The surface that this binder covers is a stretch of helix rich in charged side chains, together with a glycine-containing loop and part of the C-terminal tail. It belongs to the cytotoxic translational repressor of a toxin-antitoxin stability system from the Terrabacteria group, and the binder is an antibody Fv. All structures and changes in binding described here are computed, not measured in the laboratory.

Target sequence: MTDRDPEPGSYRPFVAARAPGGRPANKPTYRVLVHRQYLDTWNELVDRVGITSAQQFWEHVATTPGKPPGVGSSTLLRGKHHGPKWPGYSRTIHYEISGAGRIDYQYCNDTKEGERGDAHPVVKILTIDLGSH

Starting antibody: VH: DVQLQESGPSLVKPSQTLSLTCSVTGDSITQSLWSWIRKFPGNRLEYMGYVNYYGDTRYNPSLKSRISITRDTSKNQYYLDLNSVTTEDTATYYCANLIRGYWGQGTLVTVSA VL: DIVLTQSPATLSVTPGNSVSLSCRASQSVNKELHWYQQKSHESPRLLIKYASTLQSGIPSRFSGSGSGTDFTLSINSVETEDFGMYFCQQSLESPKTFGGGTKLEIK

A model of the two together, with the target as the first chain:
């Protein structure tokens, strides 16, 4: 199976991530994207980590991805493999979800990529590794 | 106890739409992700797609626009529609929740003229 | 698509002996590898999820190991009820895929 070539201004290979567990409590201020490789894992997130943990992660990344989370923990990763992957993006942030799982993301407060090309805030979820538990 | 049961026709003619129902008891389909899998003659298994707790769907690209998975939360059922079938679609069809390890007993669907 | 190659295709064993079944992925699936048993005219039964986590109700003679590309399902002291097909399945990358199976049969 082959995908079509990406259109100008697309986020490929990233796609829009839907808020887990129904309507979020707060309106998102970041466009949350997930790497296509992890879309199935994203769509299973509630089953894998529970609705509370999934929603706490969403609230964090959709509103304040660069700040310490109110619940749980995140760590700004240092080292050669965790630098910004795109202009204007943060280093990789490691979010611990449900104790044993991790989600790595980068964010940009003012990117011009995407469908419209206007500057806007974006989170790119790079990897989801929920472990064995 | 969670149980899944497939129902639908056992014989479908080529070019028609194969339509199956999965009835789920013991759990609400709005609380989890539910899948369709098929097993071809010769023991090859193929993951077809899912519907999750929002009603979002994703499908195996090999089935492209032929597949549709829908649900009726009031009946606690979800459905498979596979359009424009050919004899290559002859298989045993299972509904399943892979994360929790629940499977229906399977239903053989034969596609022949 | 990630291809899962199971070997051997058929494994003949005398009850009481131990066996190991192999599953090799065409690229890393981390620990997102699951094992199923399927007997004739039955649905698949989940044995092991995430490479090594034994499922509730599954006898302790079953165990799984591996990560990345190479995975093993082990059955210590095979019992007559264990004969049938065994499949591995990966869930890291879409589409989810299954191996071709190993048939465990009485010697």
């Amino acid at each position: 199976m082959t995908d079509r070539d990406p259109e100008p201004g697309s986020y490929r290979p990233f796609v829009a991530a839907r808020a887990p567990g129904g309507r979020p409590a707060n309106k998102p201020t970041y466009r949350v994207l997930v790497h296509r490789q992890y879309l199935d894992t994203w769509n299973e997130l509630v089953d894998r980590v529970g609705i509370t943990s999934a929603q706490q992660f969403w609230e964090h990344v959709a509103t304040t991805p660069g700040k310490p989370p109110g619940v749980g923990s995140s760590t700004l990763l240092r080292g050669k493999h965790h630098g910004p992957k795109w202009p204007g993006y943060s280093r990789t942030i490691h979010y611990e979800i449900s104790g044993a799982g991790r989600i790595d993301y980068q964010y940009c407060n003012d990117t011009k990529e995407g469908e419209r090309g206007d500057a806007h805030p974006v989170v790119k979820i790079l990897t989801i590794d929920l472990g064995s538990h | 106890d969670v149980q899944l049961q497939e129902s639908g026709p056992s014989l479908v003619k080529p070019s028609q739409t194969l339509s199956l129902t999965c009835s789920v008891t013991g759990d609400s389909i709005t609380q989890s992700l539910w899948s369709w899998i098929r097993k071809f003659p010769g023991n090859r298994l193929e993951y077809m797609g899912y519907v999750n707790y929002y009603g979002d769907t994703r499908y195996n690209p090999s089935l492209k626009s032929r597949i549709s998975i829908t649900r009726d939360t009031s009946k606690n059922q979800y459905y498979l529609d596979l359009n424009s079938v050919t004899t290559e679609d002859t298989a045993t069809y299972y509904c399943a929740n892979l994360i929790r390890g629940y499977w229906g007993q399977g239903t053989l669907v034969t596609v022949s003229a | 698509d990630i291809v899962l190659t199971q070997s051997p295709a058929t494994l003949s064993v005398t009850p009481g002996n131990s066996v190991s079944l192999s599953c090799r992925a065409s690229q890393s699936v981390n620990k997102e590898l699951h094992w199923y048993q399927q007997k004739s005219h039955e649905s698949p039964r989940l044995l092991i999820k995430y490479a090594s986590t034994l499922q509730s109700g599954i006898p302790s003679r079953f165990s799984g190991s591996g990560s990345g590309t190479d995975f093993t399902l082990s059955i210590n002291s095979v019992e007559t009820e264990d004969f049938g097909m065994y499949f591995c399945q990966q869930s890291l990358e879409s589409p989810k895929t299954f191996g071709g199976g190993t048939k465990l049969e009485i010697k």

Heavy and light chain residues carry the prefixes H: and L:, and target residues have none. Numbering runs sequentially along each chain and follows no antibody convention.

In the starting model, H:Tyr50 and H:Arg58 meet Asp40 at one end of the helix, while H:Ser32 and H:Arg100 meet Asp47 two turns along. H:Leu33 and H:Ile99 rest against Glu44 between them, and H:Tyr54 lies along the loop from Arg18 to Gly22. Each variant is compared with the baseline, the best design up to that point.

If H:leucine 33 to tryptophan and H:asparagine 52 to leucine are engineered into this antibody, the target is predicted to find it a far looser partner. In the baseline, H:Leu33 lies against Asn43 and Glu44 and hydrogen bonds to Asp47 through its backbone, while H:Asn52 bonds to the backbone of Asn43. The variant cannot be placed reliably on the target, and this pair alone does not reveal which mutation is responsible.

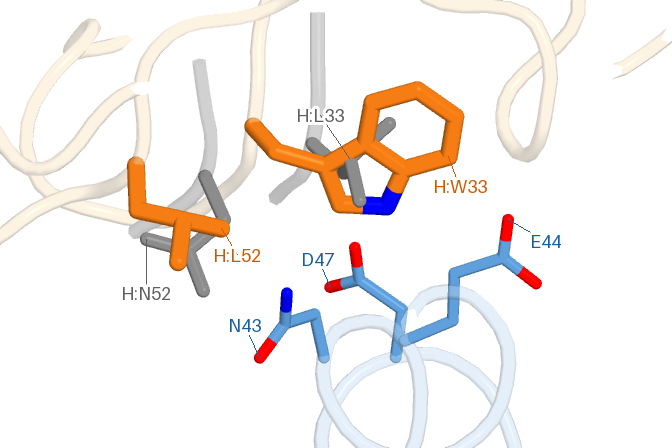
H:leucine 33 to tryptophan and H:asparagine 52 to leucine, with old side chains gray, new ones orange and the target's Asn43, Glu44 and Asp47 blue. The close-ups each come from a single predicted structure, whose polar contacts are dashed; only those that persist from model to model count as bonds in the text.

For H:serine 32 to aspartate with H:arginine 58 to isoleucine, the computed effect on binding is strongly unfavorable. The serine hydrogen bonds to Asp47, and the arginine touches Leu39 and forms a salt bridge with Asp40. No dependable arrangement emerges for their replacements. Setting one carboxylate beside another and removing a salt bridge could each be costly.

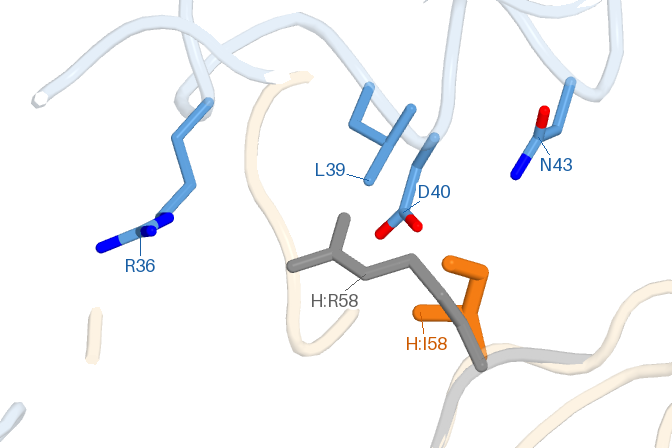
H:arginine 58 to isoleucine, overlaid on the baseline pose near Arg36, Leu39, Asp40 and Asn43.

Predicted binding by the variant with L:glutamate 32 to tyrosine and L:serine 94 to tyrosine trails that of the baseline by a wide margin. Bulky rings replace a salt bridge partner of Arg48 and a hydrogen bond partner of Asp40, respectively. The modelled complex is too uncertain to show what either ring does.

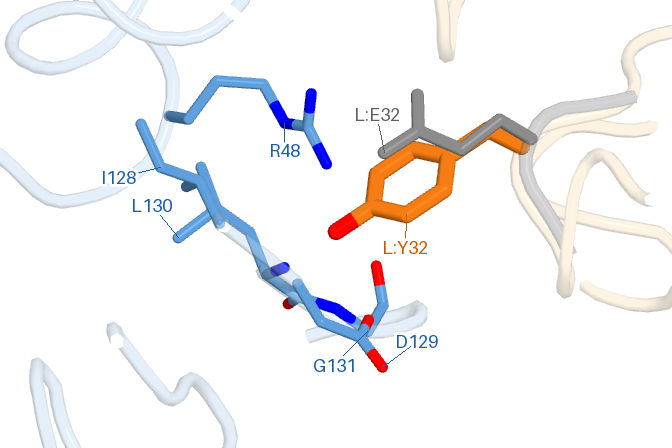
L:glutamate 32 to tyrosine, overlaid on the baseline pose near Arg48 and Ile128 through Gly131.

Carrying L:serine 94 to arginine, the antibody is expected to bind much like the baseline. The hydrogen bond to Asp40 gives way to a salt bridge with Asp5, and H:Tyr54 loses its packing against Gly22. The serine's bond appears replaceable, but the mutation is not kept.

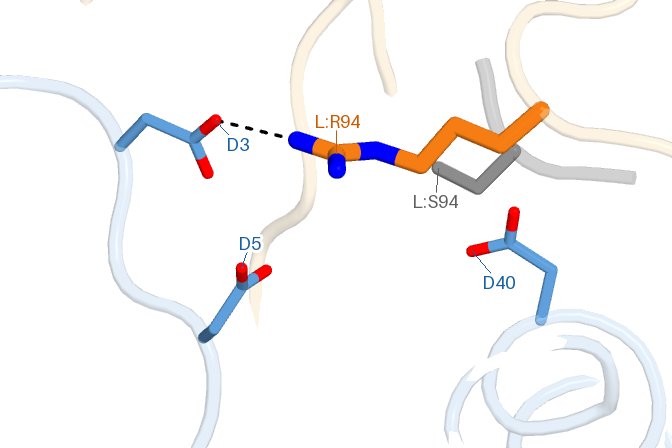
L:serine 94 to arginine, shown with Asp3, Asp5 and Asp40.

With H:arginine 58 to tyrosine built in, the antibody becomes a much looser partner in the prediction. The variant has no trustworthy pose to inspect, but a neutral ring cannot reproduce the salt bridge to Asp40, which suggests that this charge pair matters. The starting design remains the baseline.

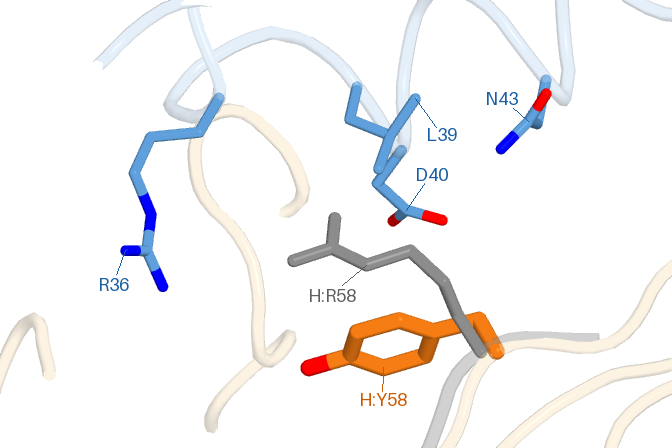
H:arginine 58 to tyrosine, shown with Arg36, Leu39, Asp40 and Asn43.

The modelled effect of H:isoleucine 99 to valine on binding is favorable. Valine is one carbon smaller yet lies against the same Glu44, Asp47 and Arg48. Elsewhere, H:Tyr54 lets go of Gly21 and loses its hydrogen bond to the Gly22 backbone. The smaller side chain may sit more easily against the helix, although the contacts do not explain the gain. This variant becomes the baseline.

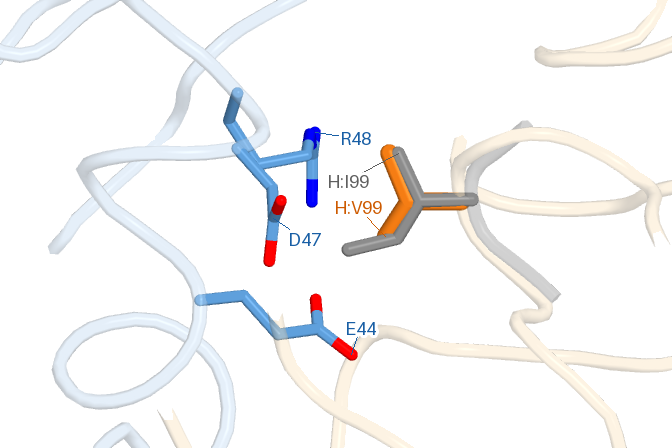
H:isoleucine 99 to valine, shown with Glu44, Asp47 and Arg48.

Computed binding by the H:asparagine 52 to leucine variant far surpasses that of the baseline. The asparagine by now only grazes Asn43, whereas leucine packs against it. H:Gln31 gains contact with Gly21 and Ile51, H:Tyr54 recovers its bond to Gly22, and the salt bridge from L:Glu32 to Arg48 disappears. A nonpolar side chain seems to fill this space better than a poorly engaged amide, and the leucine is carried forward. In hindsight, H:Trp33 is the likelier cause of the first variant's loss, though that variant also lacks H:Val99.

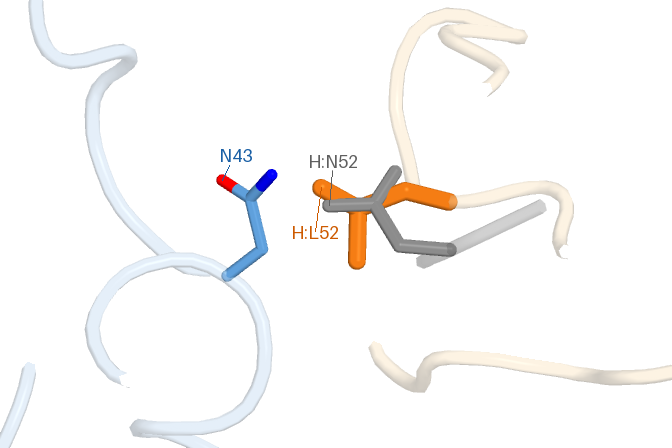
H:asparagine 52 to leucine, shown with Asn43.

Bearing L:glutamate 93 to phenylalanine, the antibody is predicted to bind about as well as the baseline. The glutamate has no persistent partner on the target, and the ring reaches Gln37. This added contact apparently contributes little, so the glutamate stays.

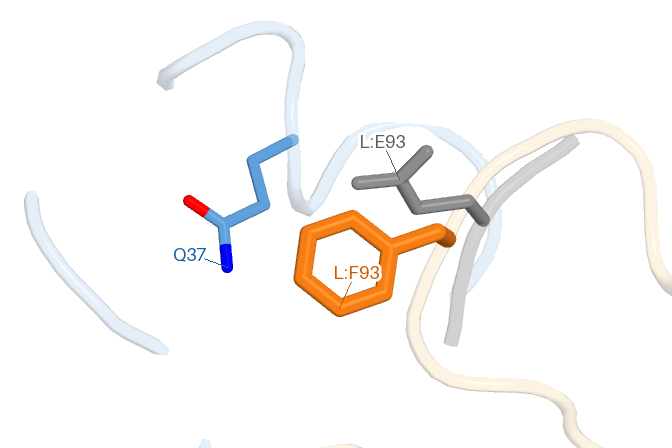
L:glutamate 93 to phenylalanine, shown with Gln37.

If H:leucine 52 to methionine is introduced, the target is expected to find an essentially unchanged partner. Methionine rests on Asn43 as leucine does. New contacts from H:Tyr54 to Arg23, L:Tyr50 to Gly131 and L:Lys96 to Asp40 bring no clear advantage. Either nonpolar side chain seems to serve, and leucine is retained.

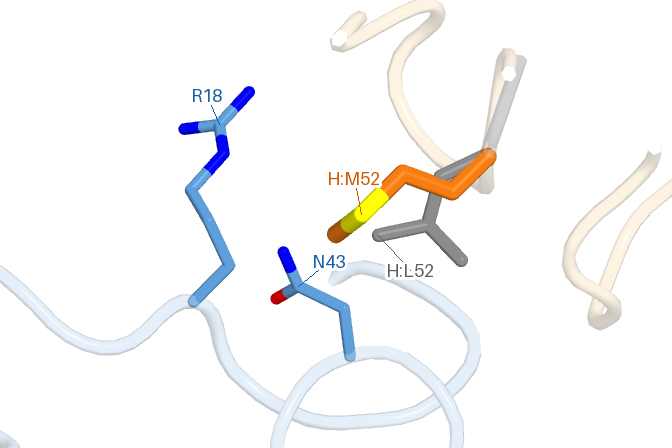
H:leucine 52 to methionine, shown with Arg18 and Asn43.

For H:arginine 58 to histidine, the predicted effect on binding is unfavorable. Histidine still touches Leu39 but loses both the packing and the salt bridge with Asp40, and H:Arg100 no longer packs against Asp47. Being shorter and mostly uncharged, histidine probably lacks what tyrosine and isoleucine also lack here: a positive charge within reach of Asp40.

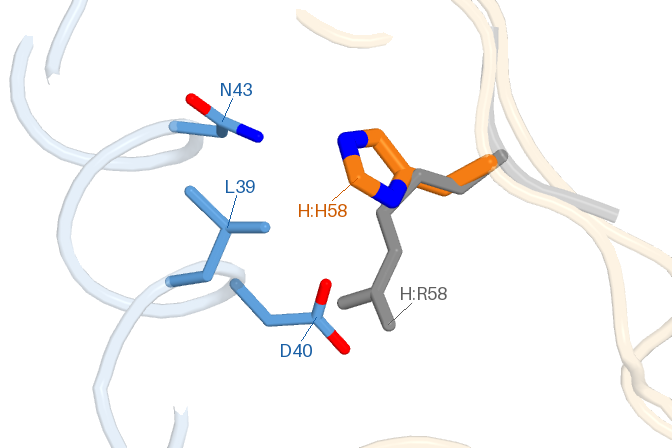
H:arginine 58 to histidine, shown with Leu39, Asp40 and Asn43.

Modelled binding by the H:tyrosine 50 to alanine variant falls short of the baseline. Tyrosine hydrogen bonds to Asp40 and Asn43, while alanine makes no lasting contact. H:Leu33 also loses its packing on Asn43 and Glu44, and H:Gln31 leaves Gly21. New bonds from H:Tyr53 to the helix backbone do not make up the difference. The tyrosine may therefore support its neighbors as well as bind the target.

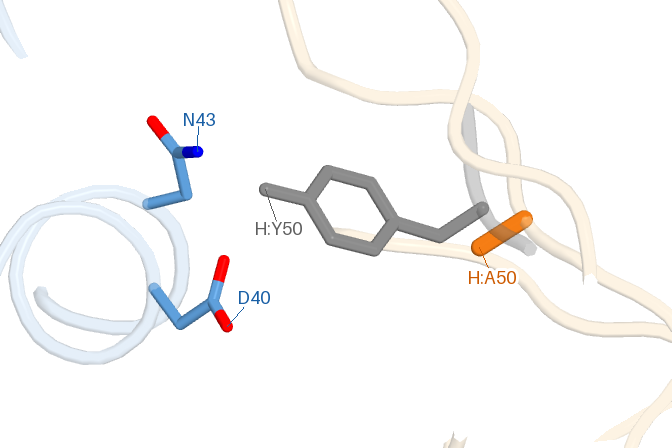
H:tyrosine 50 to alanine, shown with Asp40 and Asn43.

Carrying H:arginine 100 to tyrosine, the antibody is computed to bind far worse than the baseline. The ring still touches Asp47, but the salt bridge is gone and the antibody shifts on the target. H:Gln31 leaves Gly21 and Ile51, while the light chain picks up Arg48 and Gln37. Packing on Asp47 seems a poor substitute for pairing with its charge.

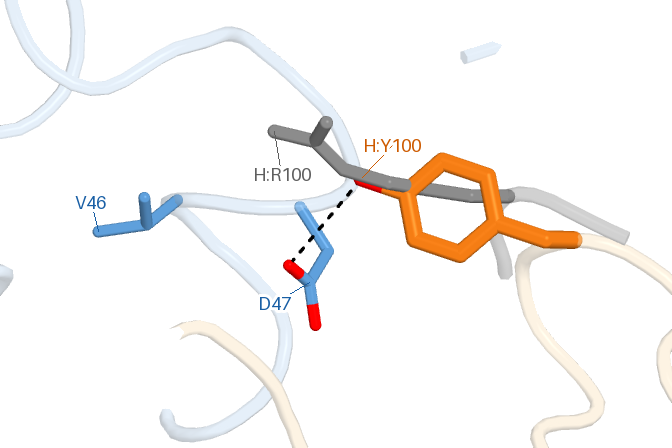
H:arginine 100 to tyrosine, shown with Val46 and Asp47.

Engineering in H:tyrosine 50 to arginine gives the target a far looser predicted partner. Arginine trades the hydrogen bonds to Asp40 and Asn43 for salt bridges with Asp40 and Glu44. The antibody moves, however, parting H:Leu33 from Asn43 and H:Gln31 from Gly21 and Ile51. Taken with the alanine result, this suggests that the site needs the shape and hydrogen bonding of tyrosine, which complementary charge cannot replace. The baseline still carries only H:Val99 and H:Leu52 as mutations.

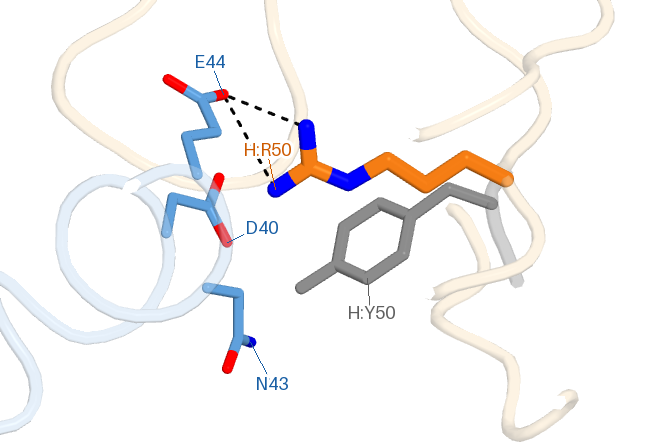
H:tyrosine 50 to arginine, shown with Asp40, Asn43 and Glu44.

The joint effect of H:glutamine 31 to phenylalanine and H:tyrosine 54 to glutamine on predicted binding is favorable. H:Phe31 keeps the contacts with Gly21 and Ile51, offering them a nonpolar face. H:Gln54 still lies against Arg18 and Gly22, but its hydrogen bond goes to Arg18 instead of the Gly22 backbone. H:Tyr53 gains contact with Arg18 and L:Lys96 a salt bridge with Asp40, while H:Arg100 loses its packing on Asp47 but keeps the charge pair. Neither mutation is tested alone, so the credit belongs to the pair, and both are kept.

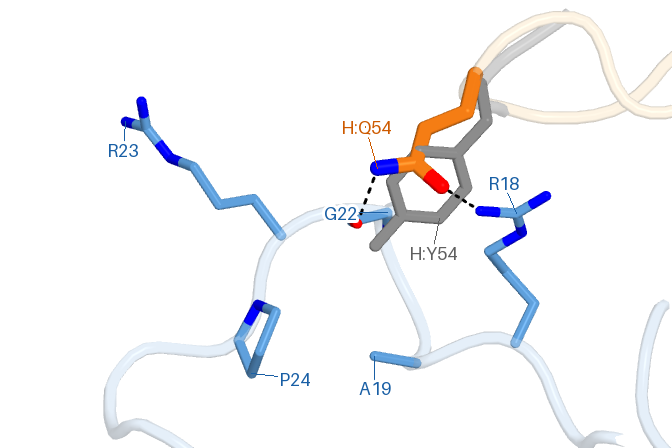
H:tyrosine 54 to glutamine, shown with Arg18, Ala19, Gly22, Arg23 and Pro24.

The best design overall thus carries H:Phe31, H:Leu52, H:Gln54 and H:Val99, with the light chain unchanged. Its interface is modelled with confidence, and it is predicted to bind far better than the starting antibody.

Final antibody: VH: DVQLQESGPSLVKPSQTLSLTCSVTGDSITFSLWSWIRKFPGNRLEYMGYVLYQGDTRYNPSLKSRISITRDTSKNQYYLDLNSVTTEDTATYYCANLVRGYWGQGTLVTVSA VL: DIVLTQSPATLSVTPGNSVSLSCRASQSVNKELHWYQQKSHESPRLLIKYASTLQSGIPSRFSGSGSGTDFTLSINSVETEDFGMYFCQQSLESPKTFGGGTKLEIK

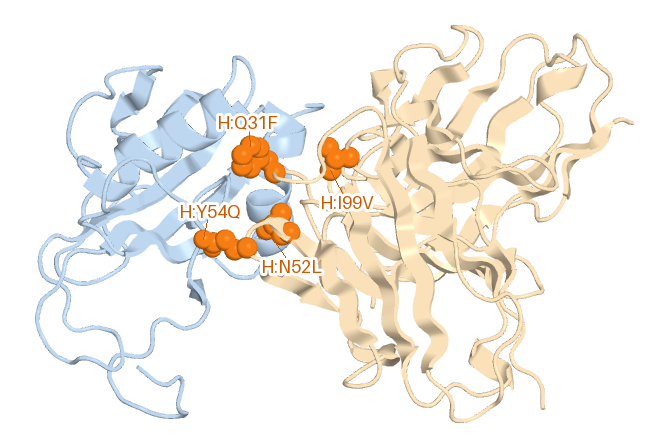
The whole final complex, with the target pale blue, the antibody pale orange and the side chains that differ from the start as orange spheres.

The predictions favor a binder that meets the acidic helix with well-placed positive charges: arginine at H:58 for Asp40 and at H:100 for Asp47. L:Lys96 also pairs with Asp40 and Glu44, though its contribution is untested. Around Asn43 and Glu44 they favor a close fit, with a hydrogen-bonding tyrosine at H:50, leucine or methionine at H:52, valine over isoleucine at H:99 and probably leucine left in place at H:33. Toward the loop and Ile51, they favor phenylalanine at H:31 together with glutamine at H:54.

They disfavor replacing either arginine with a neutral side chain, or exchanging H:Tyr50 for a small or positively charged one. Tryptophan at H:33, aspartate at H:32 and tyrosines at L:32 and L:94 are suspect, but only on the evidence of paired mutations. New contacts from L:93 or L:94 alone bring no clear predicted gain, and even new salt bridges appear to be a poor trade when they displace the heavy chain from its seat on the helix.